Engineer: The target is a DUF386 domain-containing protein from Muribaculaceae.

Target sequence: MFIGTTSDVRLATKLHPKIKKFFEFVATHNFEELPLGKIAIDGDNVFVMNLSIDGIEADKQPLEMHRNYIDIHVVLDGVEHIGWRPIERVSSYSQLYKVDDDCALSMDRPDFYVTLHTGDFCIVFPEDPHAPAISNGKIRKLIGKVKI

Starting minibinder: GKSRRERIREAFDQLMREIEYATDLLFGALEHLVETESREELEEKFRNYMAVVEEAFEEFARKAGGDVGAERREFERLAERIRERFRRFLASL

Structure prediction before any mutation:
Amino acid sequence: MFIGTTSDVRLATKLHPKIKKFFEFVATHNFEELPLGKIAIDGDNVFVMNLSIDGIEADKQPLEMHRNYIDIHVVLDGVEHIGWRPIERVSSYSQLYKVDDDCALSMDRPDFYVTLHTGDFCIVFPEDPHAPAISNGKIRKLIGKVKI
Amino acid sequence: GKSRRERIREAFDQLMREIEYATDLLFGALEHLVETESREELEEKFRNYMAVVEEAFEEFARKAGGDVGAERREFERLAERIRERFRRFLASL
């Protein structure tokens, strides 16, 4: 799991060329002027979900596990808490992996939570089960999807 | 392209691989939990896991529509192997 702020993406862009492509798109676009929903950057290889959502309570949000995509969570406005637990410690499943969704689910308690403020981002890999969108209020956010 | 029957069989084979992968992860986690969880708590985790596995097969069967008798028999054999693996795990404690 990699945490940073959009004011300095230099280290994050060194992780993968498609992550660099995502952050370059973010730096050159105003998402308040773009429609909500899926926006393609490079077909299915790099895309972004432009979202305005209500936060969920921590005890109701499952851990999500992906295999084919890296997620990049970027907070545009509001506060988001993201729970984390490594794949090796996942001890229960509420849903086995579904190919169509690129997702498996667990109701395990996260080992810890990170707090993202406006401009912060969190990159999660397949090894990073995570519980996103935890908040007492509304969150304006991006979810970048990078195919691996 | 692929026929509907071929797509059903491919989906089943993928489900079986997912169950085996998730089962290996579960048993890895259980080996650590023996130090902090009671036998009853381990049994409850395993029962909950098997319920998820069984529902995953039933969802596959519903989407397939009909004629999944061979797939159901294969699934039932895997499920019994997983239960036997858990019995051996408990016996080793």

Analyst: All structures and binding outcomes here are computer predictions, not measurements.

Engineer: The first design is E18W+E59Y. On binder helix 1, Glu18 forms a salt bridge with target Arg67 and lies against Tyr97; on helix 2, Glu59 pairs with target Lys98. What happens?

Analyst: Predicted binding is far weaker, so the starting design stays. No reliable bound arrangement emerges. Losing both acidic partners for the target's positive charges is a plausible cause, though the swaps can't be judged separately.

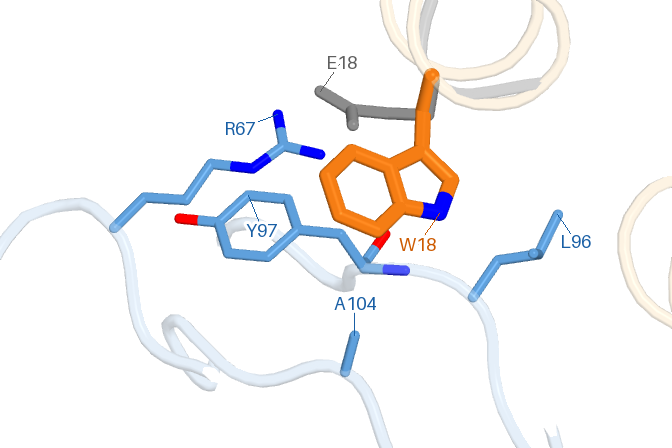
E18W is overlaid on the earlier pose, with the old side chain gray, the new one orange, and target Arg67, Leu96, Tyr97 and Ala104 blue. Throughout, dashed lines are the polar contacts of just the one model drawn; the text counts only contacts that most of the models share.

Engineer: What about E18K+A29R? It reverses the charge facing target Arg67 and enlarges binder Ala29, which touches target Ser91 from helix 1.

Analyst: It ranks far lower than the start and is dropped. The binder can't be placed with confidence. Lysine may repel Arg67, arginine may crowd the Ser91 loop, or both.

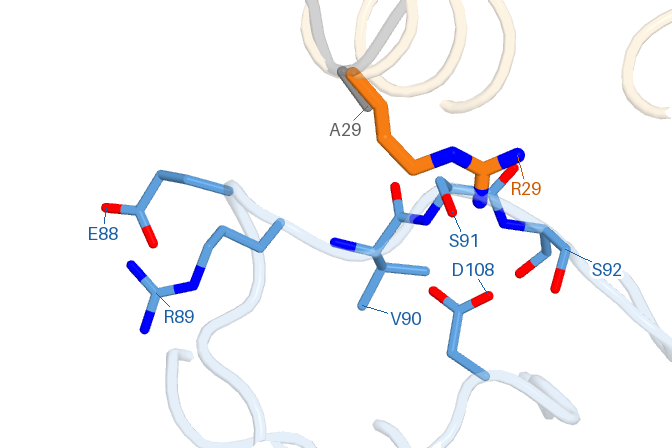
A29R is overlaid on the earlier pose, with target Glu88, Arg89, Val90, Ser91 and Ser92.

Engineer: And A22F? Binder Ala22, on helix 1, touches target Tyr93.

Analyst: Predicted binding is much stronger, making this the best design so far. Phe22 reaches target Arg67, Tyr93, Leu96, Tyr97 and Ala104, probably filling a largely hydrophobic hollow that alanine leaves empty. On binder helix 2, Lys45 gains a hydrogen bond to target Ser92, Asn48 bonds to the Tyr93 backbone, and Val53 meets Leu96. Binder Ala29 loses its Ser91 contact.

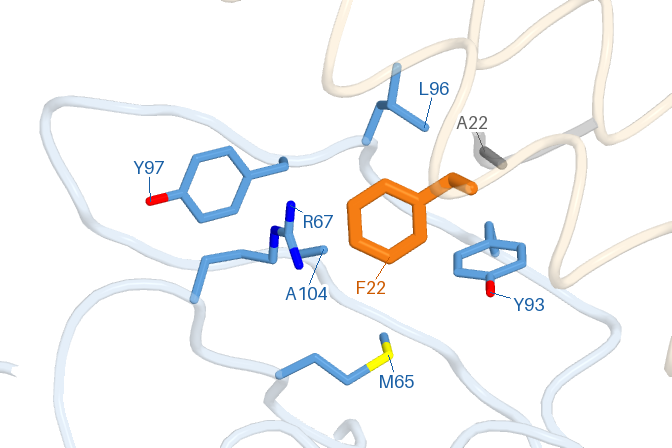
A22F is shown with target Met65, Arg67, Tyr93, Leu96, Tyr97 and Ala104.

Engineer: On top of that comes H32R+Y49F. Binder His32, on helix 1, has no steady partner, while Tyr49, on helix 2, rests against target Tyr93.

Analyst: This is a better predicted binder, and both swaps join A22F in the best design so far. Arg32 lies against target Glu88 and hydrogen-bonds to its backbone, while Phe49 keeps the Tyr93 contact. Binder Tyr21 trades target Arg67 for a hydrogen bond to Glu127, and binder Ala29 and Lys45 settle against Ser91. Binder Gln14 and Val52 lose their packing with target Val99 and Tyr93, respectively. Arginine's reach may add an anchor, but neither swap can be credited alone.

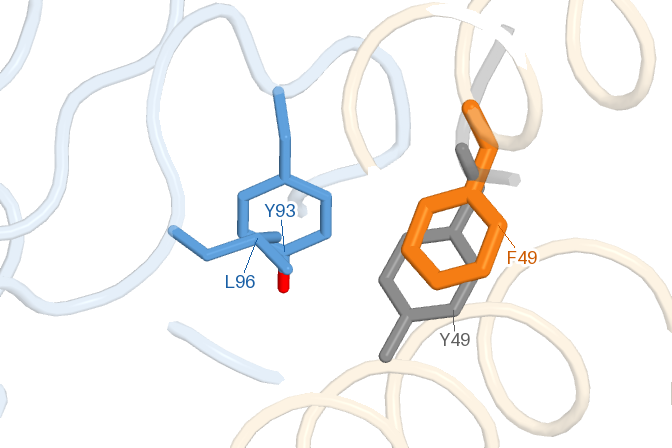
Y49F is shown with target Tyr93 and Leu96.

Engineer: Binder Leu25, on helix 1, sits against target Ile87. How does L25F fare?

Analyst: It ranks lower, so leucine stays. The ring keeps Ile87 and adds target Glu88, so the contacts don't explain the decline. Leucine's shape may simply fit better.

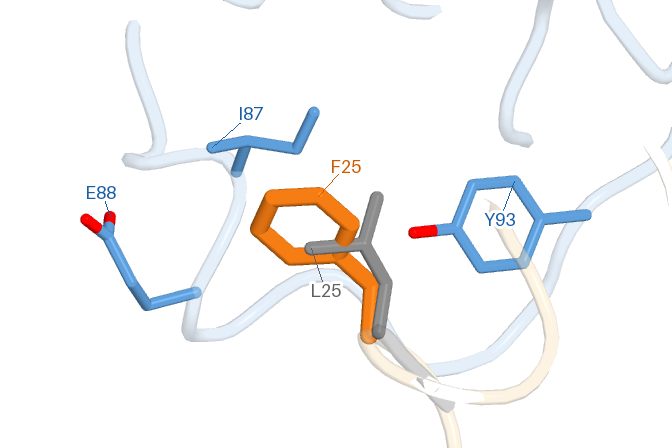
L25F is shown with target Ile87, Glu88 and Tyr93.

Engineer: What about I19L? Binder Ile19, also on helix 1, only grazes target Leu96.

Analyst: The calculation strongly disfavors it, and isoleucine remains. Leucine grazes Leu96 too. Binder Lys63 gains a salt bridge with target Asp100, and binder Ala29 leaves Ser91, but these shifts don't readily account for so large a drop.

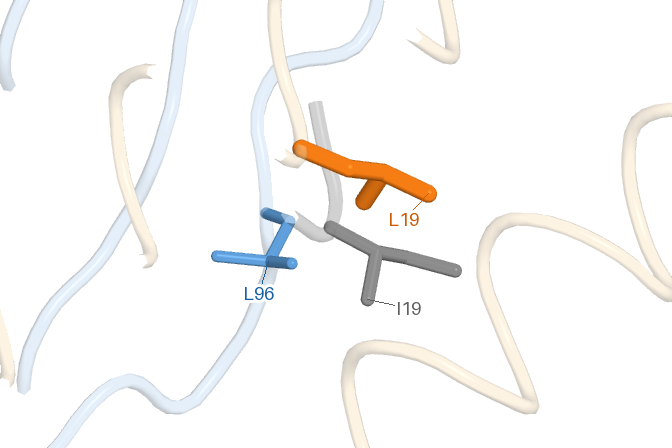
I19L is shown with target Leu96.

Engineer: F22H changes the binder ring that sits among target Tyr93, Leu96, Tyr97 and Ala104. What follows?

Analyst: This is expected to be a much weaker binder, so Phe22 is kept. Histidine touches Tyr93 and Leu96 and hydrogen-bonds to the Tyr97 backbone, but misses Ala104. Binder Tyr21 also shifts from target Glu127 back to Arg67. A new hydrogen bond apparently can't compensate for a smaller, more polar ring in this hollow.

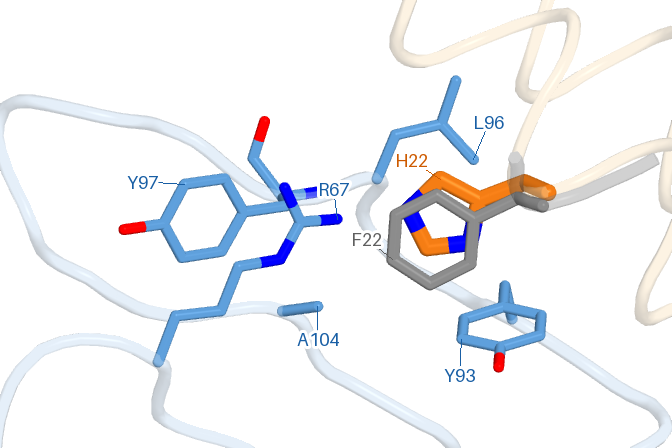
F22H is shown with target Arg67, Tyr93, Leu96, Tyr97 and Ala104.

Engineer: Next is E18A+K45E. Binder Glu18 pairs with target Arg67 and touches Tyr97, while binder Lys45 hydrogen-bonds to target Ser91 and Ser92.

Analyst: It ranks far below the best design so far, and neither swap is kept. Ala18 touches both of the old partners but can't form the salt bridge, and Glu45 bonds only to Ser92. Despite some new packing along helix 1, binder Tyr21 loses its Glu127 bond and binder Leu26 loses Ser91. The missing polar links probably matter, though each swap's share is unclear.

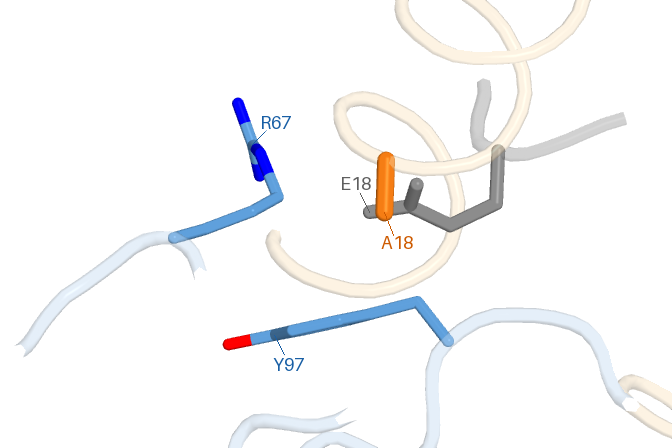
E18A is shown with target Arg67 and Tyr97.

Engineer: And A29Y, where the binder's alanine meets target Ser91?

Analyst: Predicted binding is far weaker, so Ala29 stays. There is no trustworthy pose to inspect. The earlier design containing A29R lacks one too, which suggests little room for bulk against this loop.

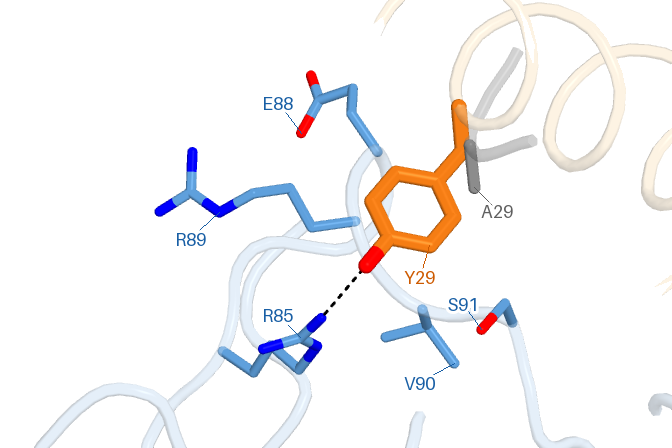
A29Y is shown with target Arg85, Glu88, Arg89, Val90 and Ser91.

Engineer: Binder Tyr21, on helix 1, lies against target Glu127 and hydrogen-bonds to it. What does Y21M do?

Analyst: It gives a poorer predicted binder and is set aside. Methionine merely brushes target Arg67. It has no hydroxyl to offer Glu127, which is the likely cost.

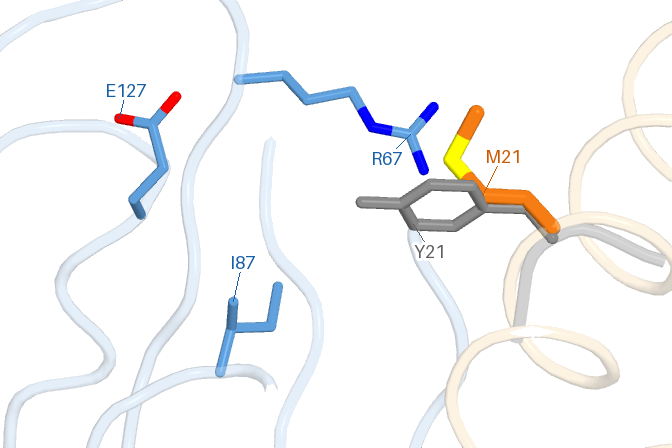
Y21M is shown with target Arg67, Ile87 and Glu127.

Engineer: How about Q14R? Binder Gln14, on helix 1, now only skims target Arg67 and Val99.

Analyst: Predicted binding is essentially unchanged, and Gln14 stays. Arginine finds no lasting partner, suggesting that this peripheral position contributes little.

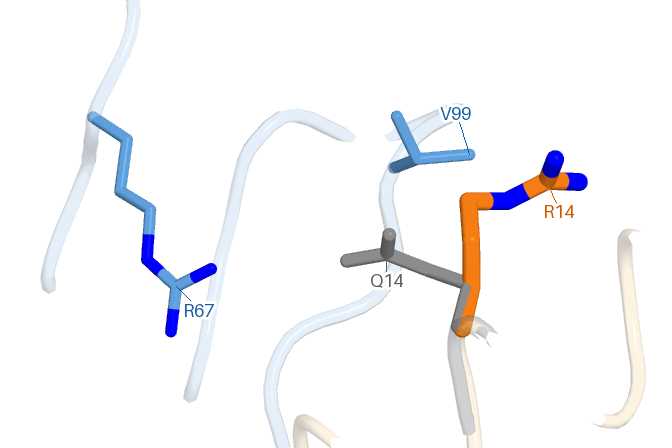
Q14R is shown with target Arg67 and Val99.

Engineer: Y21W puts a larger ring in place of the tyrosine bonded to target Glu127. How does it rank?

Analyst: Far lower, so it isn't carried forward. Tryptophan rests against target Arg67 and Ile87 without bonding to Glu127. Its ring nitrogen can donate a hydrogen bond, but is presumably poorly positioned, and its bulk may add a penalty.

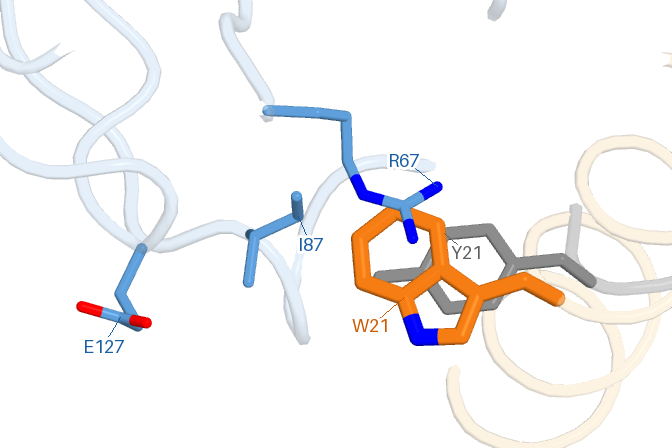
Y21W is shown with target Arg67, Ile87 and Glu127.

Engineer: And Y21F, which removes just the hydroxyl from that partner of target Glu127?

Analyst: The calculation disfavors it, so Tyr21 remains. Phenylalanine loses the bond and lies against target Arg67, while binder Gln14 and Ala56 pick up target Val99 and Leu96, respectively. Together with methionine and tryptophan, this points to the hydroxyl as tyrosine's likely advantage.

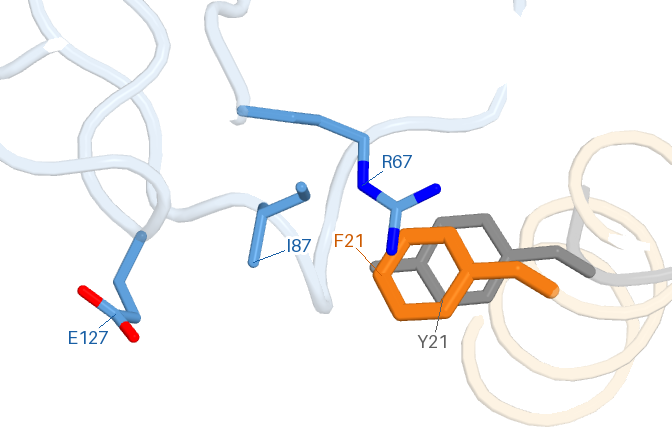
Y21F is shown with target Arg67, Ile87 and Glu127.

Engineer: What about F22A+R32Q? Binder Phe22 occupies the hollow beside target Tyr93, and binder Arg32 bonds to the backbone of target Glu88.

Analyst: This is a much poorer predicted binder and is discarded. Ala22 reaches only Tyr93, and Gln32 touches target Arg89 instead of Glu88. Some packing appears elsewhere, but binder Tyr21 and Lys45 lose their bonds to Glu127 and Ser91. Given the effect of A22F alone, emptying the hollow probably explains much of the drop.

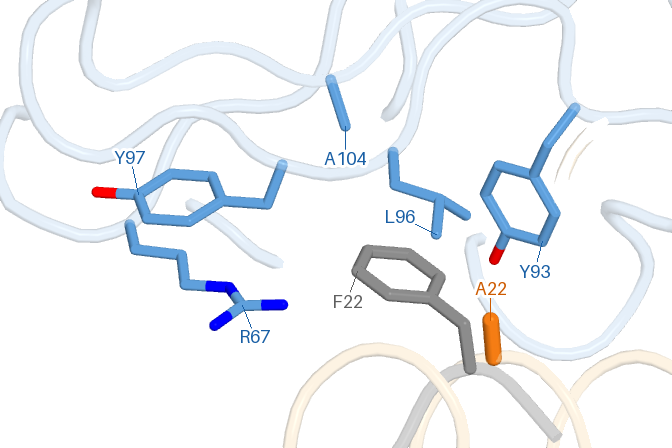
F22A is shown with target Arg67, Tyr93, Leu96, Tyr97 and Ala104.

Engineer: Y21R+F22Q replaces both the binder's partner for target Glu127 and its ring in that hollow. What is the result?

Analyst: Predicted binding is much weaker, so both rings stay. No dependable complex emerges. Polar glutamine probably suits the hollow poorly, and arginine may be repelled by target Arg67, but their effects can't be separated.

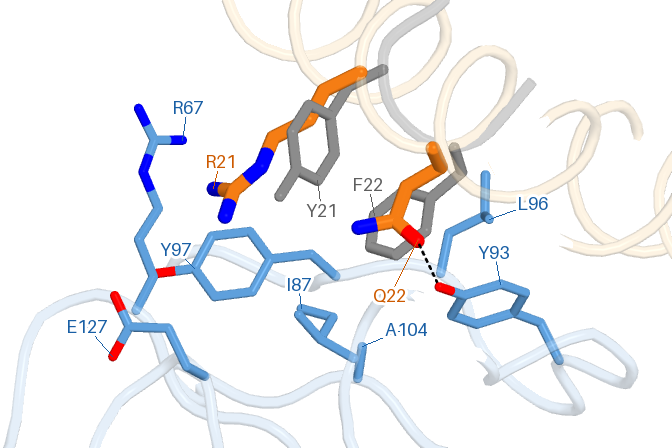
Y21R+F22Q is shown with target Arg67, Ile87, Tyr93, Leu96, Tyr97, Ala104 and Glu127.

Engineer: Binder Phe49 rests against target Tyr93. What does F49V do?

Analyst: It ranks far lower and is dropped, with the binder's placement uncertain. Tyrosine and phenylalanine both reach Tyr93 from here, so valine may be too short. It is also generally less suited to helices.

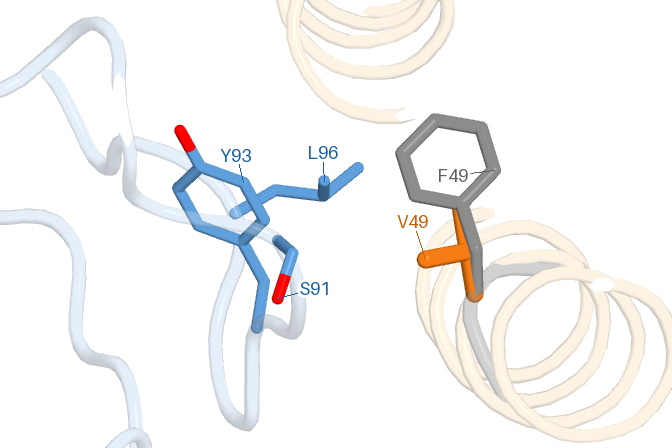
F49V is shown with target Ser91, Tyr93 and Leu96.

Engineer: Which design is best overall?

Analyst: The one carrying A22F+H32R+Y49F. It is expected to be a much stronger binder than the start, and its interface is confidently predicted.

Final sequence: GKSRRERIREAFDQLMREIEYFTDLLFGALERLVETESREELEEKFRNFMAVVEEAFEEFARKAGGDVGAERREFERLAERIRERFRRFLASL

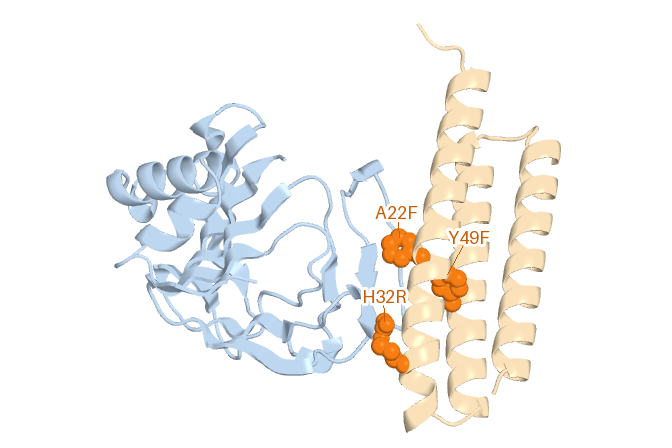
The final complex is shown with the target pale blue, the binder pale orange, and the side chains changed by A22F+H32R+Y49F as orange spheres.

Engineer: So what does this target want from a binder?

Analyst: The predictions favor two helices with aromatic side chains meeting target Tyr93: phenylalanine at binder position 22, which also reaches Leu96, Tyr97 and Ala104, and another ring at 49. Around these, binder Leu25 covers target Ile87, Leu26 and a small Ala29 meet target Ser91, and Val52 touches target Ser94 and Leu96.

The favored design also matches the target's polar groups. Binder Glu18 and Glu59 pair with target Arg67 and Lys98, Tyr21 bonds to target Glu127, Arg32 to the target's Glu88 backbone, and Lys45 to target Ser91 and Ser92. Of these, only Tyr21 is supported by single swaps.

The calculation disfavors small or polar residues at binder position 22, valine at 49, added bulk at 25 or 29, the replacements tried for Tyr21, and combinations that remove Glu18. Ile19 is also best left alone, despite its marginal contact with the target.